# A Minibinder Against a Vibrio DUF4136 Protein

The target is a DUF4136 domain-containing protein from Vibrio, and the sequence used may be one domain of it. The site combines helical surface, short stretches of strand and several loops, with both hydrophobic and charged side chains.

Target sequence: MKYKLSLLVGALWLAGCAGSTPYTYYVQPTPLVAEQSTYALGKVTVHLSLGDGAIEGDRTFASEQELQQEFNQYLQHYLKQSGYLAKNVASADAVIDVDIGFKRTFNMGGHSLNKPEVTHNVVLSKDGTKLASFQNGPYLTKYAYLEDLSVDLEIASFNWDAQDEPRDVDLVSKLLVDEIVQIGE

Starting binder, 92 residues: MEYEDKYLDEKAAKKRTKKDLKEAKKNKKYKKFNVYVDGKKKKVNFEEFVKLKLEEAKELIEKLEKEPQTKEIKRLLRIAKAIKKELEKELQ

Structure prediction before any mutation:
Amino acid sequence: MKYKLSLLVGALWLAGCAGSTPYTYYVQPTPLVAEQSTYALGKVTVHLSLGDGAIEGDRTFASEQELQQEFNQYLQHYLKQSGYLAKNVASADAVIDVDIGFKRTFNMGGHSLNKPEVTHNVVLSKDGTKLASFQNGPYLTKYAYLEDLSVDLEIASFNWDAQDEPRDVDLVSKLLVDEIVQIGE
Amino acid sequence: MEYEDKYLDEKAAKKRTKKDLKEAKKNKKYKKFNVYVDGKKKKVNFEEFVKLKLEEAKELIEKLEKEPQTKEIKRLLRIAKAIKKELEKELQ
């Protein structure tokens, strides 16, 4: 039997690390310097879609606007924590605009979740001039080794739910910042 | 990020899995279940869903058994075996 539920989809699409992410540069040579440039967070846009089993009118899960707020908070957090958050827009080497496709998928009808399907598009600009961009997805979230095993067990037992979805947002936000800080020469 | 593990031990996993299976079986809203097989999404009935979750649990157990048997891996293995056992009971 070769059935591997959510794990097979996750194994087929790896969450992007800087080494596997193709960056597009619009200004050459790029003024951006990997692991040195600092950024201001610009617009964060989330496009929420619902997979099969969603219950109309259900308010158990975060709204699109609430997810947008959560992503904004985590992205700011990781930029600051890693030391790449600029003091203000004027001093930033670029402004980050992020567009996230977030597909909430369900494991047991409307109350337990699988890992979300995510796409992301990131554009870096300075003073209205596009400097770099990248995109990735669709991919499933993949946690660090032991954590991913625990998450897989929770999903297998129908135990991943609305209280866990912020962990998915956290993970994707960390991934995005890790990819952004590697942009440049 | 600081996230608490929902399973402390195999007793908690057994209790939670039994409760969730009982509720899923009785809930008419969940007559069809979404699963991913070889990267493709399929809808299955409750029995098929439980069989697929059982296979997932078996594969997680095999993966854990191949790892160095640290205290944490042993804990996860006991939890996975408890989940597997509850899924097997549901199919009997």
């Amino acid at each position: 039997m070769k059935y591997k539920l959510s794990l097979l989809v996750g194994a087929l699409w790896l969450a992007g690390c800087a080494g596997s992410t193709p960056y597009t540069y619009y200004v050459q040579p790029t003024p951006l310097v990997a692991e040195q440039s600092t950024y201001a967070l610009g617009k964060v846009t989330v496009h929420l879609s619902l997979g099969d089993g969603a219950i109309e009118g259900d308010r158990t899960f975060a709204s699109e606007q609430e997810l947008q707020q959560e992503f904004n908070q985590y992205l700011q957090h990781y930029l600051k924590q890693s030391g790449y958050l600029a003091k203000n827009v004027a001093s930033a080497d670029a402004v980050i605009d992020v567009d996230i496709g977030f597909k909430r998928t369900f494991n047991m009808g409307g109350h337990s979740l699988n890992k979300p399907e995510v796409t992301h598009n990131v554009v870096l600009s300075k003073d209205g001039t596009k400097l770099a961009s990248f995109q990735n997805g669709p991919y499933l979230t993949k946690y660090a080794y032991l954590e991913d095993l625990s998450v897989d067990l929770e999903i297998a037992s129908f135990n991943w739910d609305a209280q866990d979805e912020p962990r998915d947002v956290d993970l994707v936000s960390k991934l995005l910042v890790d990819e952004i800080v590697q942009i440049g020469e | 990020m600081e996230y608490e593990d929902k399973y402390l031990d195999e007793k908690a996993a057994k209790k939670r899995t039994k409760k969730d299976l009982k509720e899923a079986k009785k809930n008419k809203k969940y007559k069809k279940f979404n699963v991913y097989v070889d990267g493709k999404k399929k809808k299955v009935n409750f029995e098929e869903f439980v069989k697929l979750k059982l296979e997932e649990a078996k594969e997680l157990i095999e993966k854990l058994e191949k790892e160095p048997q640290t205290k944490e891996i042993k804990r996860l293995l006991r939890i996975a075996k408890a989940i597997k056992k509850e899924l097997e009971k549901e199919l009997q």

All structures here, and all gains, losses and neutral effects, are computed estimates rather than measurements. Each trial edits the incumbent, the best binder so far, and is compared with it.

## The binder's second strand and adjoining helices

In trial 1, Lys41→Ser is predicted to strengthen binding. The starting binder has no reliable placement on the target, whereas the edited one settles with Ser41, in its second strand, just brushing target Asp52. So faint a contact does not explain the gain. The serine is kept.

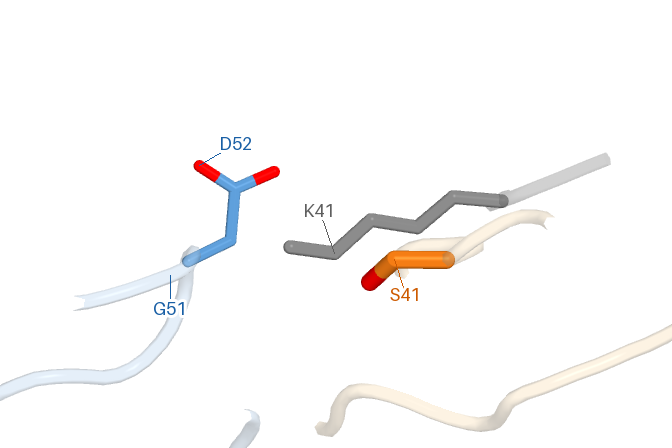
Lys41→Ser near target Gly51 and Asp52, with the old side chain gray, the new one orange and target residues blue. These views use one predicted model apiece and draw its polar contacts as dashes; a bond that most other predictions lack is treated as absent in the text.

Trial 2, Glu56→Asp + Ile83→Arg, is predicted to weaken binding greatly. In the incumbent, Glu56 in the second helix grazes target Ile155 and Ala156, while Ile83 in the third rests against target Leu153 and Ser157. After the edits, no dependable pose remains. Forcing a charge against leucine is a plausible cause, but neither edit is tested alone. Both are dropped.

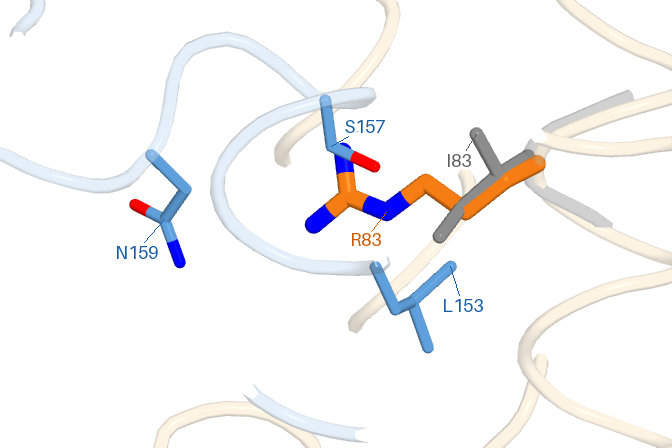
Ile83→Arg with target Leu153, Ser157 and Asn159.

With Lys53→Met in trial 3, binding is predicted to weaken sharply. Lys53, in the second helix, hydrogen-bonds to target Asn107 and lays its carbon chain against target Ala156 and Phe158. Methionine offers similar length but no amino group, and the model can no longer place the binder with confidence. The polar tip therefore seems to matter, and lysine stays.

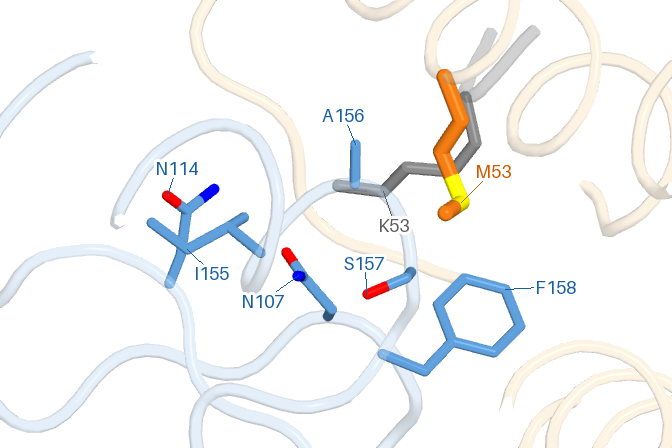
Lys53→Met among target Asn107, Asn114 and Ile155 through Phe158.

Ala80→Ile, in trial 4, is predicted to weaken binding. Ala80 in the third helix lightly touches target Leu153. Isoleucine adds only a glancing contact with target Ala156, although binder Ile79 now meets Leu153. The branched side chain may fit poorly between the helices, and it is discarded.

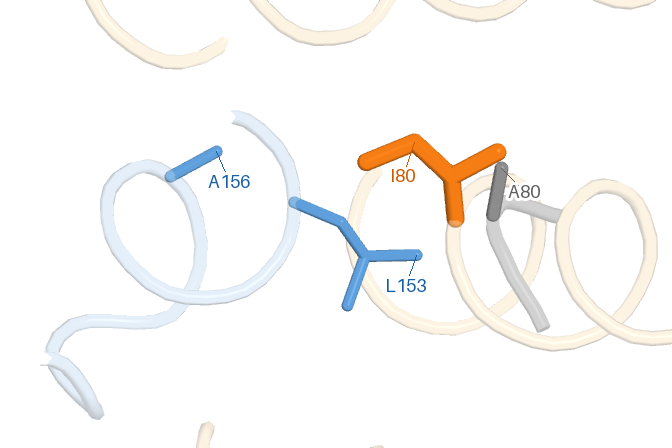
Ala80→Ile beside target Leu153 and Ala156.

## The target's loops

Trial 5 brings Asp20→Val + Ala82→Lys, predicted to strengthen binding substantially. Asp20 in the first helix lies against target Phe158, and valine contacts both that ring and target Met108. Position 82 makes no lasting contact before or after.

The pose also shifts. Binder Leu8 gains target Leu153 and Glu154, and binder Arg16 gains Phe158. Binder Met1 leaves target Asp170, and binder Tyr7 leaves target Ser157 and Asn159. Removing a carboxylate from a hydrophobic patch is the likeliest explanation, though the pairing prevents firm credit. Both edits carry forward.

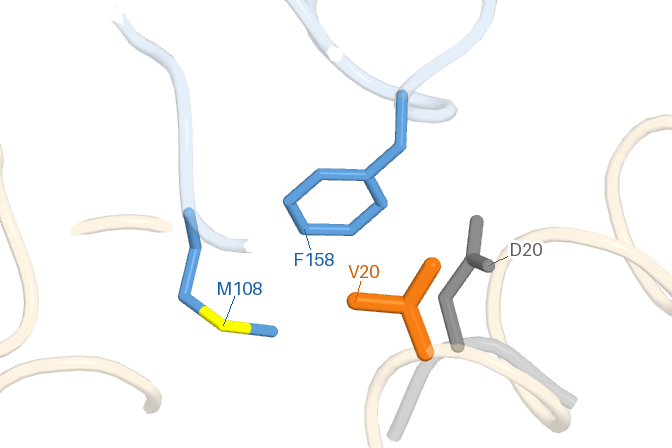
Asp20→Val with target Met108 and Phe158, the old binder superimposed on the new pose.

In trial 6, Lys43→Ala + Glu72→Ile is predicted to weaken binding. Lys43 in the second strand lies against target Asp52 and forms a salt bridge with it, while alanine scarcely reaches it. Ile72 in the third helix contacts target Leu146, where glutamate had no stable partner. Binder Tyr7 gains target Ser150, and binder Tyr3 loses its packing against target Asp170. The lost contacts may outweigh the new ones, but the edits cannot be separated. Neither is kept.

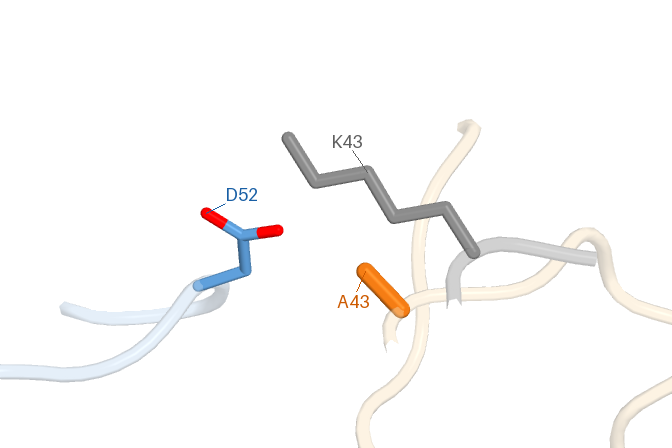
Lys43→Ala next to target Asp52.

Predicted binding is essentially unchanged by Phe33→Glu in trial 7. Both side chains reach from the first strand to target Met108, so this contact apparently needs no aromatic ring. The incumbent retains phenylalanine.

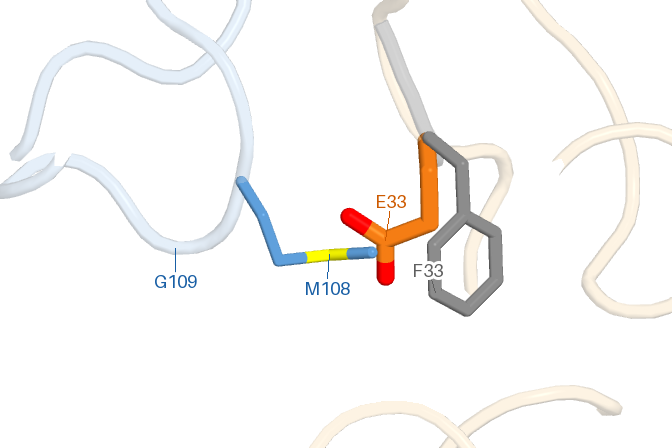
Phe33→Glu near target Met108 and Gly109.

Trial 8, Ser41→Arg, is also predicted to leave binding about level. Ser41 by now hydrogen-bonds to target Asp52. Arginine forms a salt bridge there instead, but brings its charge close to target Lys103. Attraction and repulsion may cancel, and serine remains.

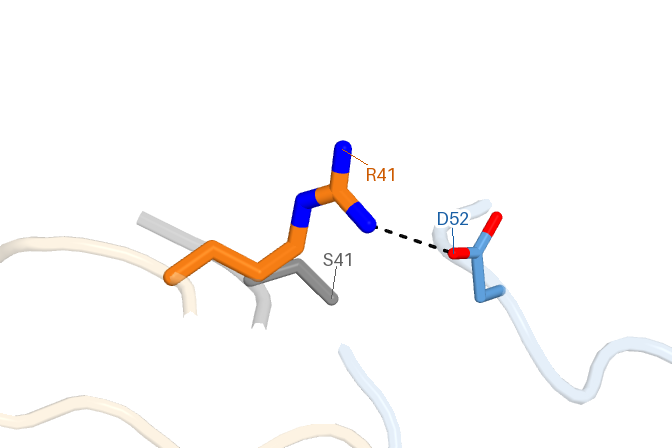
Ser41→Arg facing target Asp52.

Binding is predicted to strengthen with Ala12→Leu in trial 9. Alanine in the first helix has no persistent partner, whereas leucine reaches target Asn159. Binder Tyr36 gains a hydrogen bond to the backbone of target Asp52, and binder Ile73 meets target Leu146, although binder Lys43 loses its salt bridge. The longer side chain probably fills unused space at the interface, and it joins the incumbent.

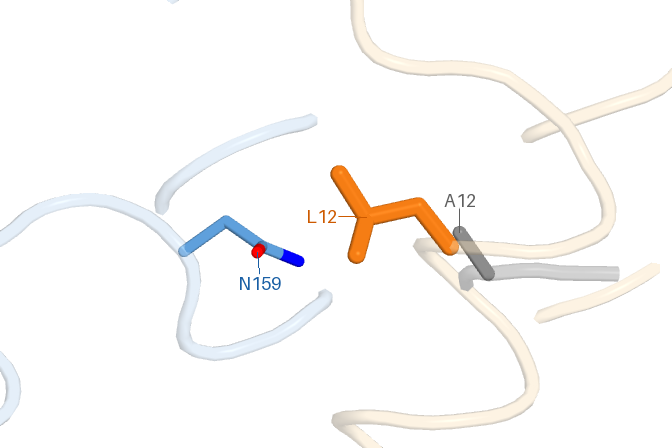
Ala12→Leu against target Asn159.

## The acidic patches and the rim

Trial 10 combines Tyr3→Arg + Asn34→Pro + Glu56→Arg + Lys63→Leu and is predicted to strengthen binding. Tyr3, in the N-terminal loop, lies against target Pro166, Arg167 and Asp170 and hydrogen-bonds to the last. Arginine keeps only Asp170, now through a salt bridge. In the first strand, Pro34 preserves asparagine's contact with target Asp52 and adds target Met108.

In the second helix, Arg56 exchanges glutamate's contact with target Ala156 for a salt bridge to target Asp152, and Leu63 touches target Leu149 more lightly than lysine did. Binder Thr17 gains target Phe158, while binder Lys53 loses it and binder Met1 leaves target Gln73. Better charge complementarity may contribute, but no single edit can claim the gain. All four are adopted.

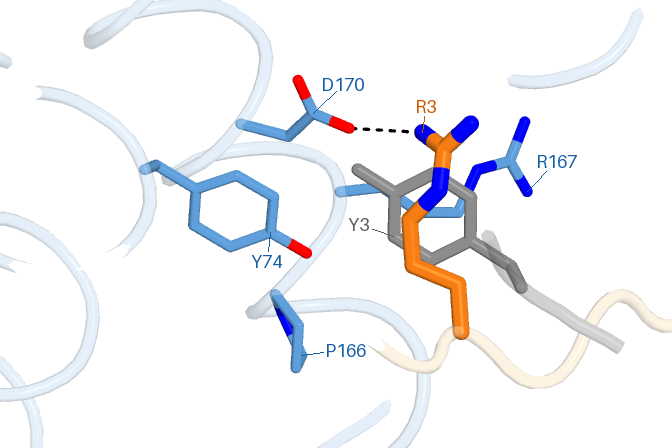
Tyr3→Arg with target Tyr74, Pro166, Arg167 and Asp170.

Tyr30→Asp, in trial 11, has no appreciable predicted effect on binding. Neither side chain at this loop position engages the target steadily, which fits the neutral result. Tyrosine stays.

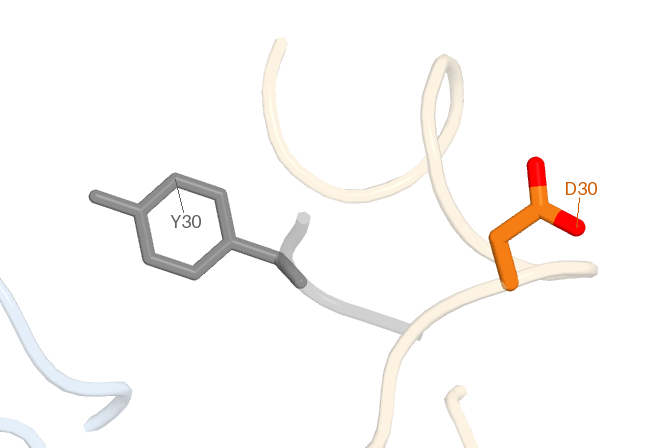
Tyr30→Asp, with the old binder superimposed on the new pose and no target residue near enough to draw.

In trial 12, Arg3→Gln + Leu8→Ile is predicted to leave binding much as it was. Glutamine gives up the salt bridge and packing with target Asp170. Ile8, in the same loop, holds target Leu153 and Glu154, loses target Asn159 and gains a backbone hydrogen bond to target Ser150. Binder Leu12 swaps packing on Asn159 for a backbone hydrogen bond, and binder Thr17 leaves target Phe158. Either the Arg3 bridge is dispensable or the new bonds compensate. The pair is set aside.

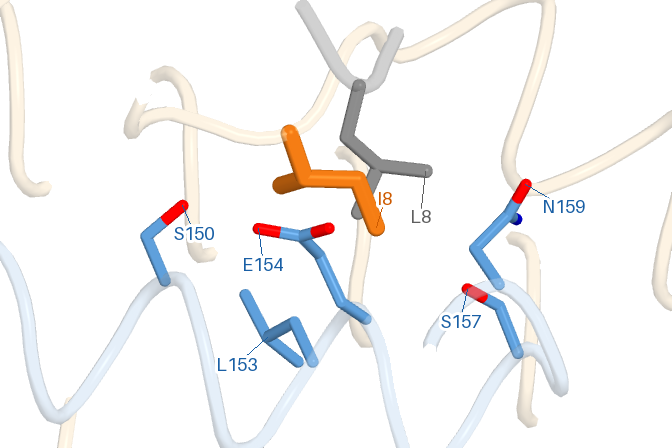
Leu8→Ile among target Ser150, Leu153, Glu154, Ser157 and Asn159.

Trial 13, Met1→Arg, makes little difference to predicted binding. The terminal methionine rests on target Tyr74 and His77. Arginine lies elsewhere, against target Ala62 and Pro166, with salt bridges to target Glu70 and Glu165 and hydrogen bonds involving Glu70 and the backbone of target Ala162. Such bonds may be worth little on a mobile, exposed terminus. Methionine is retained.

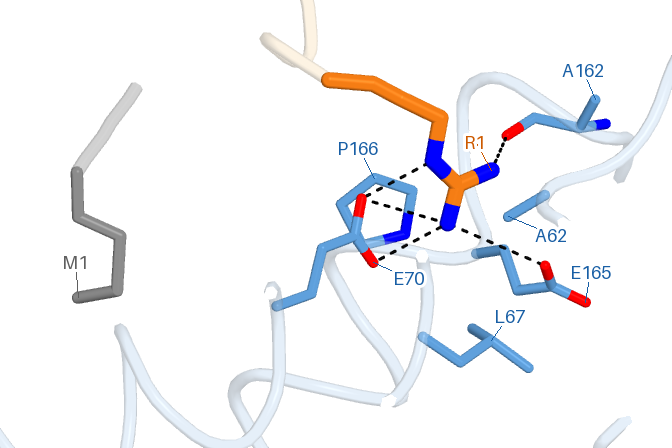
Met1→Arg near target Ala62, Glu70, Ala162, Glu165 and Pro166, the old binder superimposed on the new pose.

Met1→Val in trial 14 is likewise predicted to be neutral for binding. Valine stays against target Tyr74 and meets target His77 through a backbone hydrogen bond instead of packing. The terminus appears tolerant, and the incumbent stands.

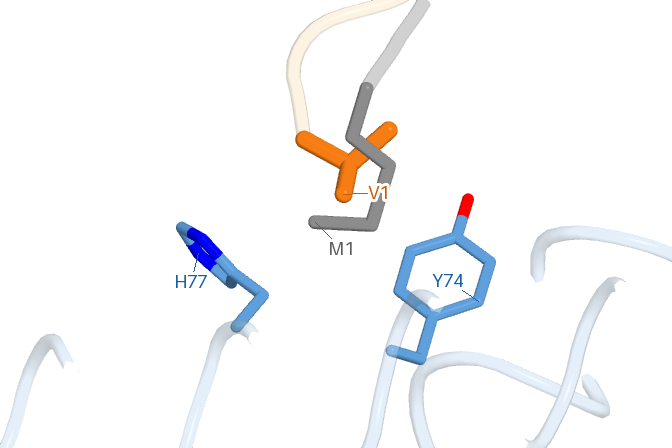
Met1→Val beside target Tyr74 and His77.

For Phe33→Met in trial 15, predicted binding again holds steady. Methionine maintains the contact with target Met108, and binder Lys53 regains target Phe158. As with glutamate, the identity of this side chain seems to matter little, and the edit is not taken up.

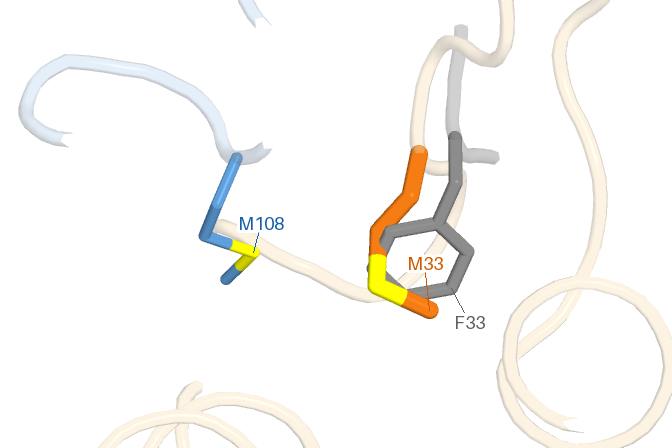
Phe33→Met against target Met108.

## The interface as a whole

The best design comes from trial 10. It carries Tyr3→Arg + Ala12→Leu + Asp20→Val + Asn34→Pro + Lys41→Ser + Glu56→Arg + Lys63→Leu + Ala82→Lys, has a confidently modelled interface and is predicted to bind far more strongly than the start.

Final binder: MEREDKYLDEKLAKKRTKKVLKEAKKNKKYKKFPVYVDGKSKKVNFEEFVKLKLERAKELIELLEKEPQTKEIKRLLRIAKKIKKELEKELQ

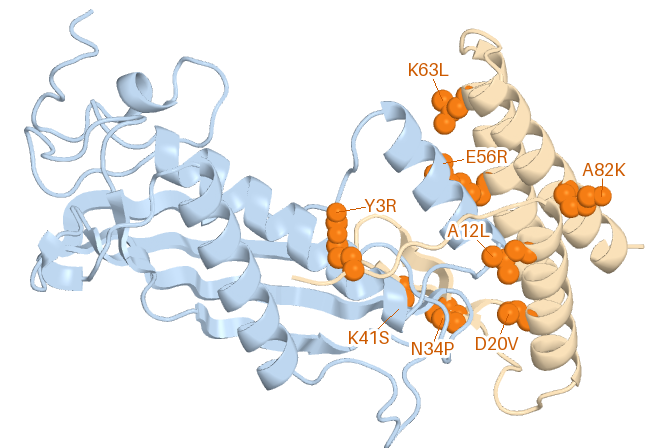
The final complex, with the target pale blue, the binder pale orange and side chains that differ from the start as orange spheres.

The predictions favor nonpolar cover for target Met108 and Phe158, supplied by binder Val20 and Phe49, and a leucine at binder position 12 to reach target Asn159. Along the target's helical face around Leu153, the favored design places hydrophobic Leu8, Leu60, Leu76 and Ile83, with a small residue at position 80.

Polar contacts surround this packing. The predictions favor lysine at binder position 53, bonded to target Asn107, and the best design engages target Asp52 with Tyr36, Ser41 and Lys43. Binder Arg3, Lys6, Arg16 and Arg56 pair with target Asp170, Asp164, Asp161 and Asp152 respectively, though no bridge is shown to be essential on its own.

Binder positions 1, 30 and 33 tolerate the replacements tried. The predictions disfavor methionine at 53 and isoleucine at 80. With less certainty, since these changes are tested only in pairs, they also argue against charge at 20 or 83 and against shortening Lys43.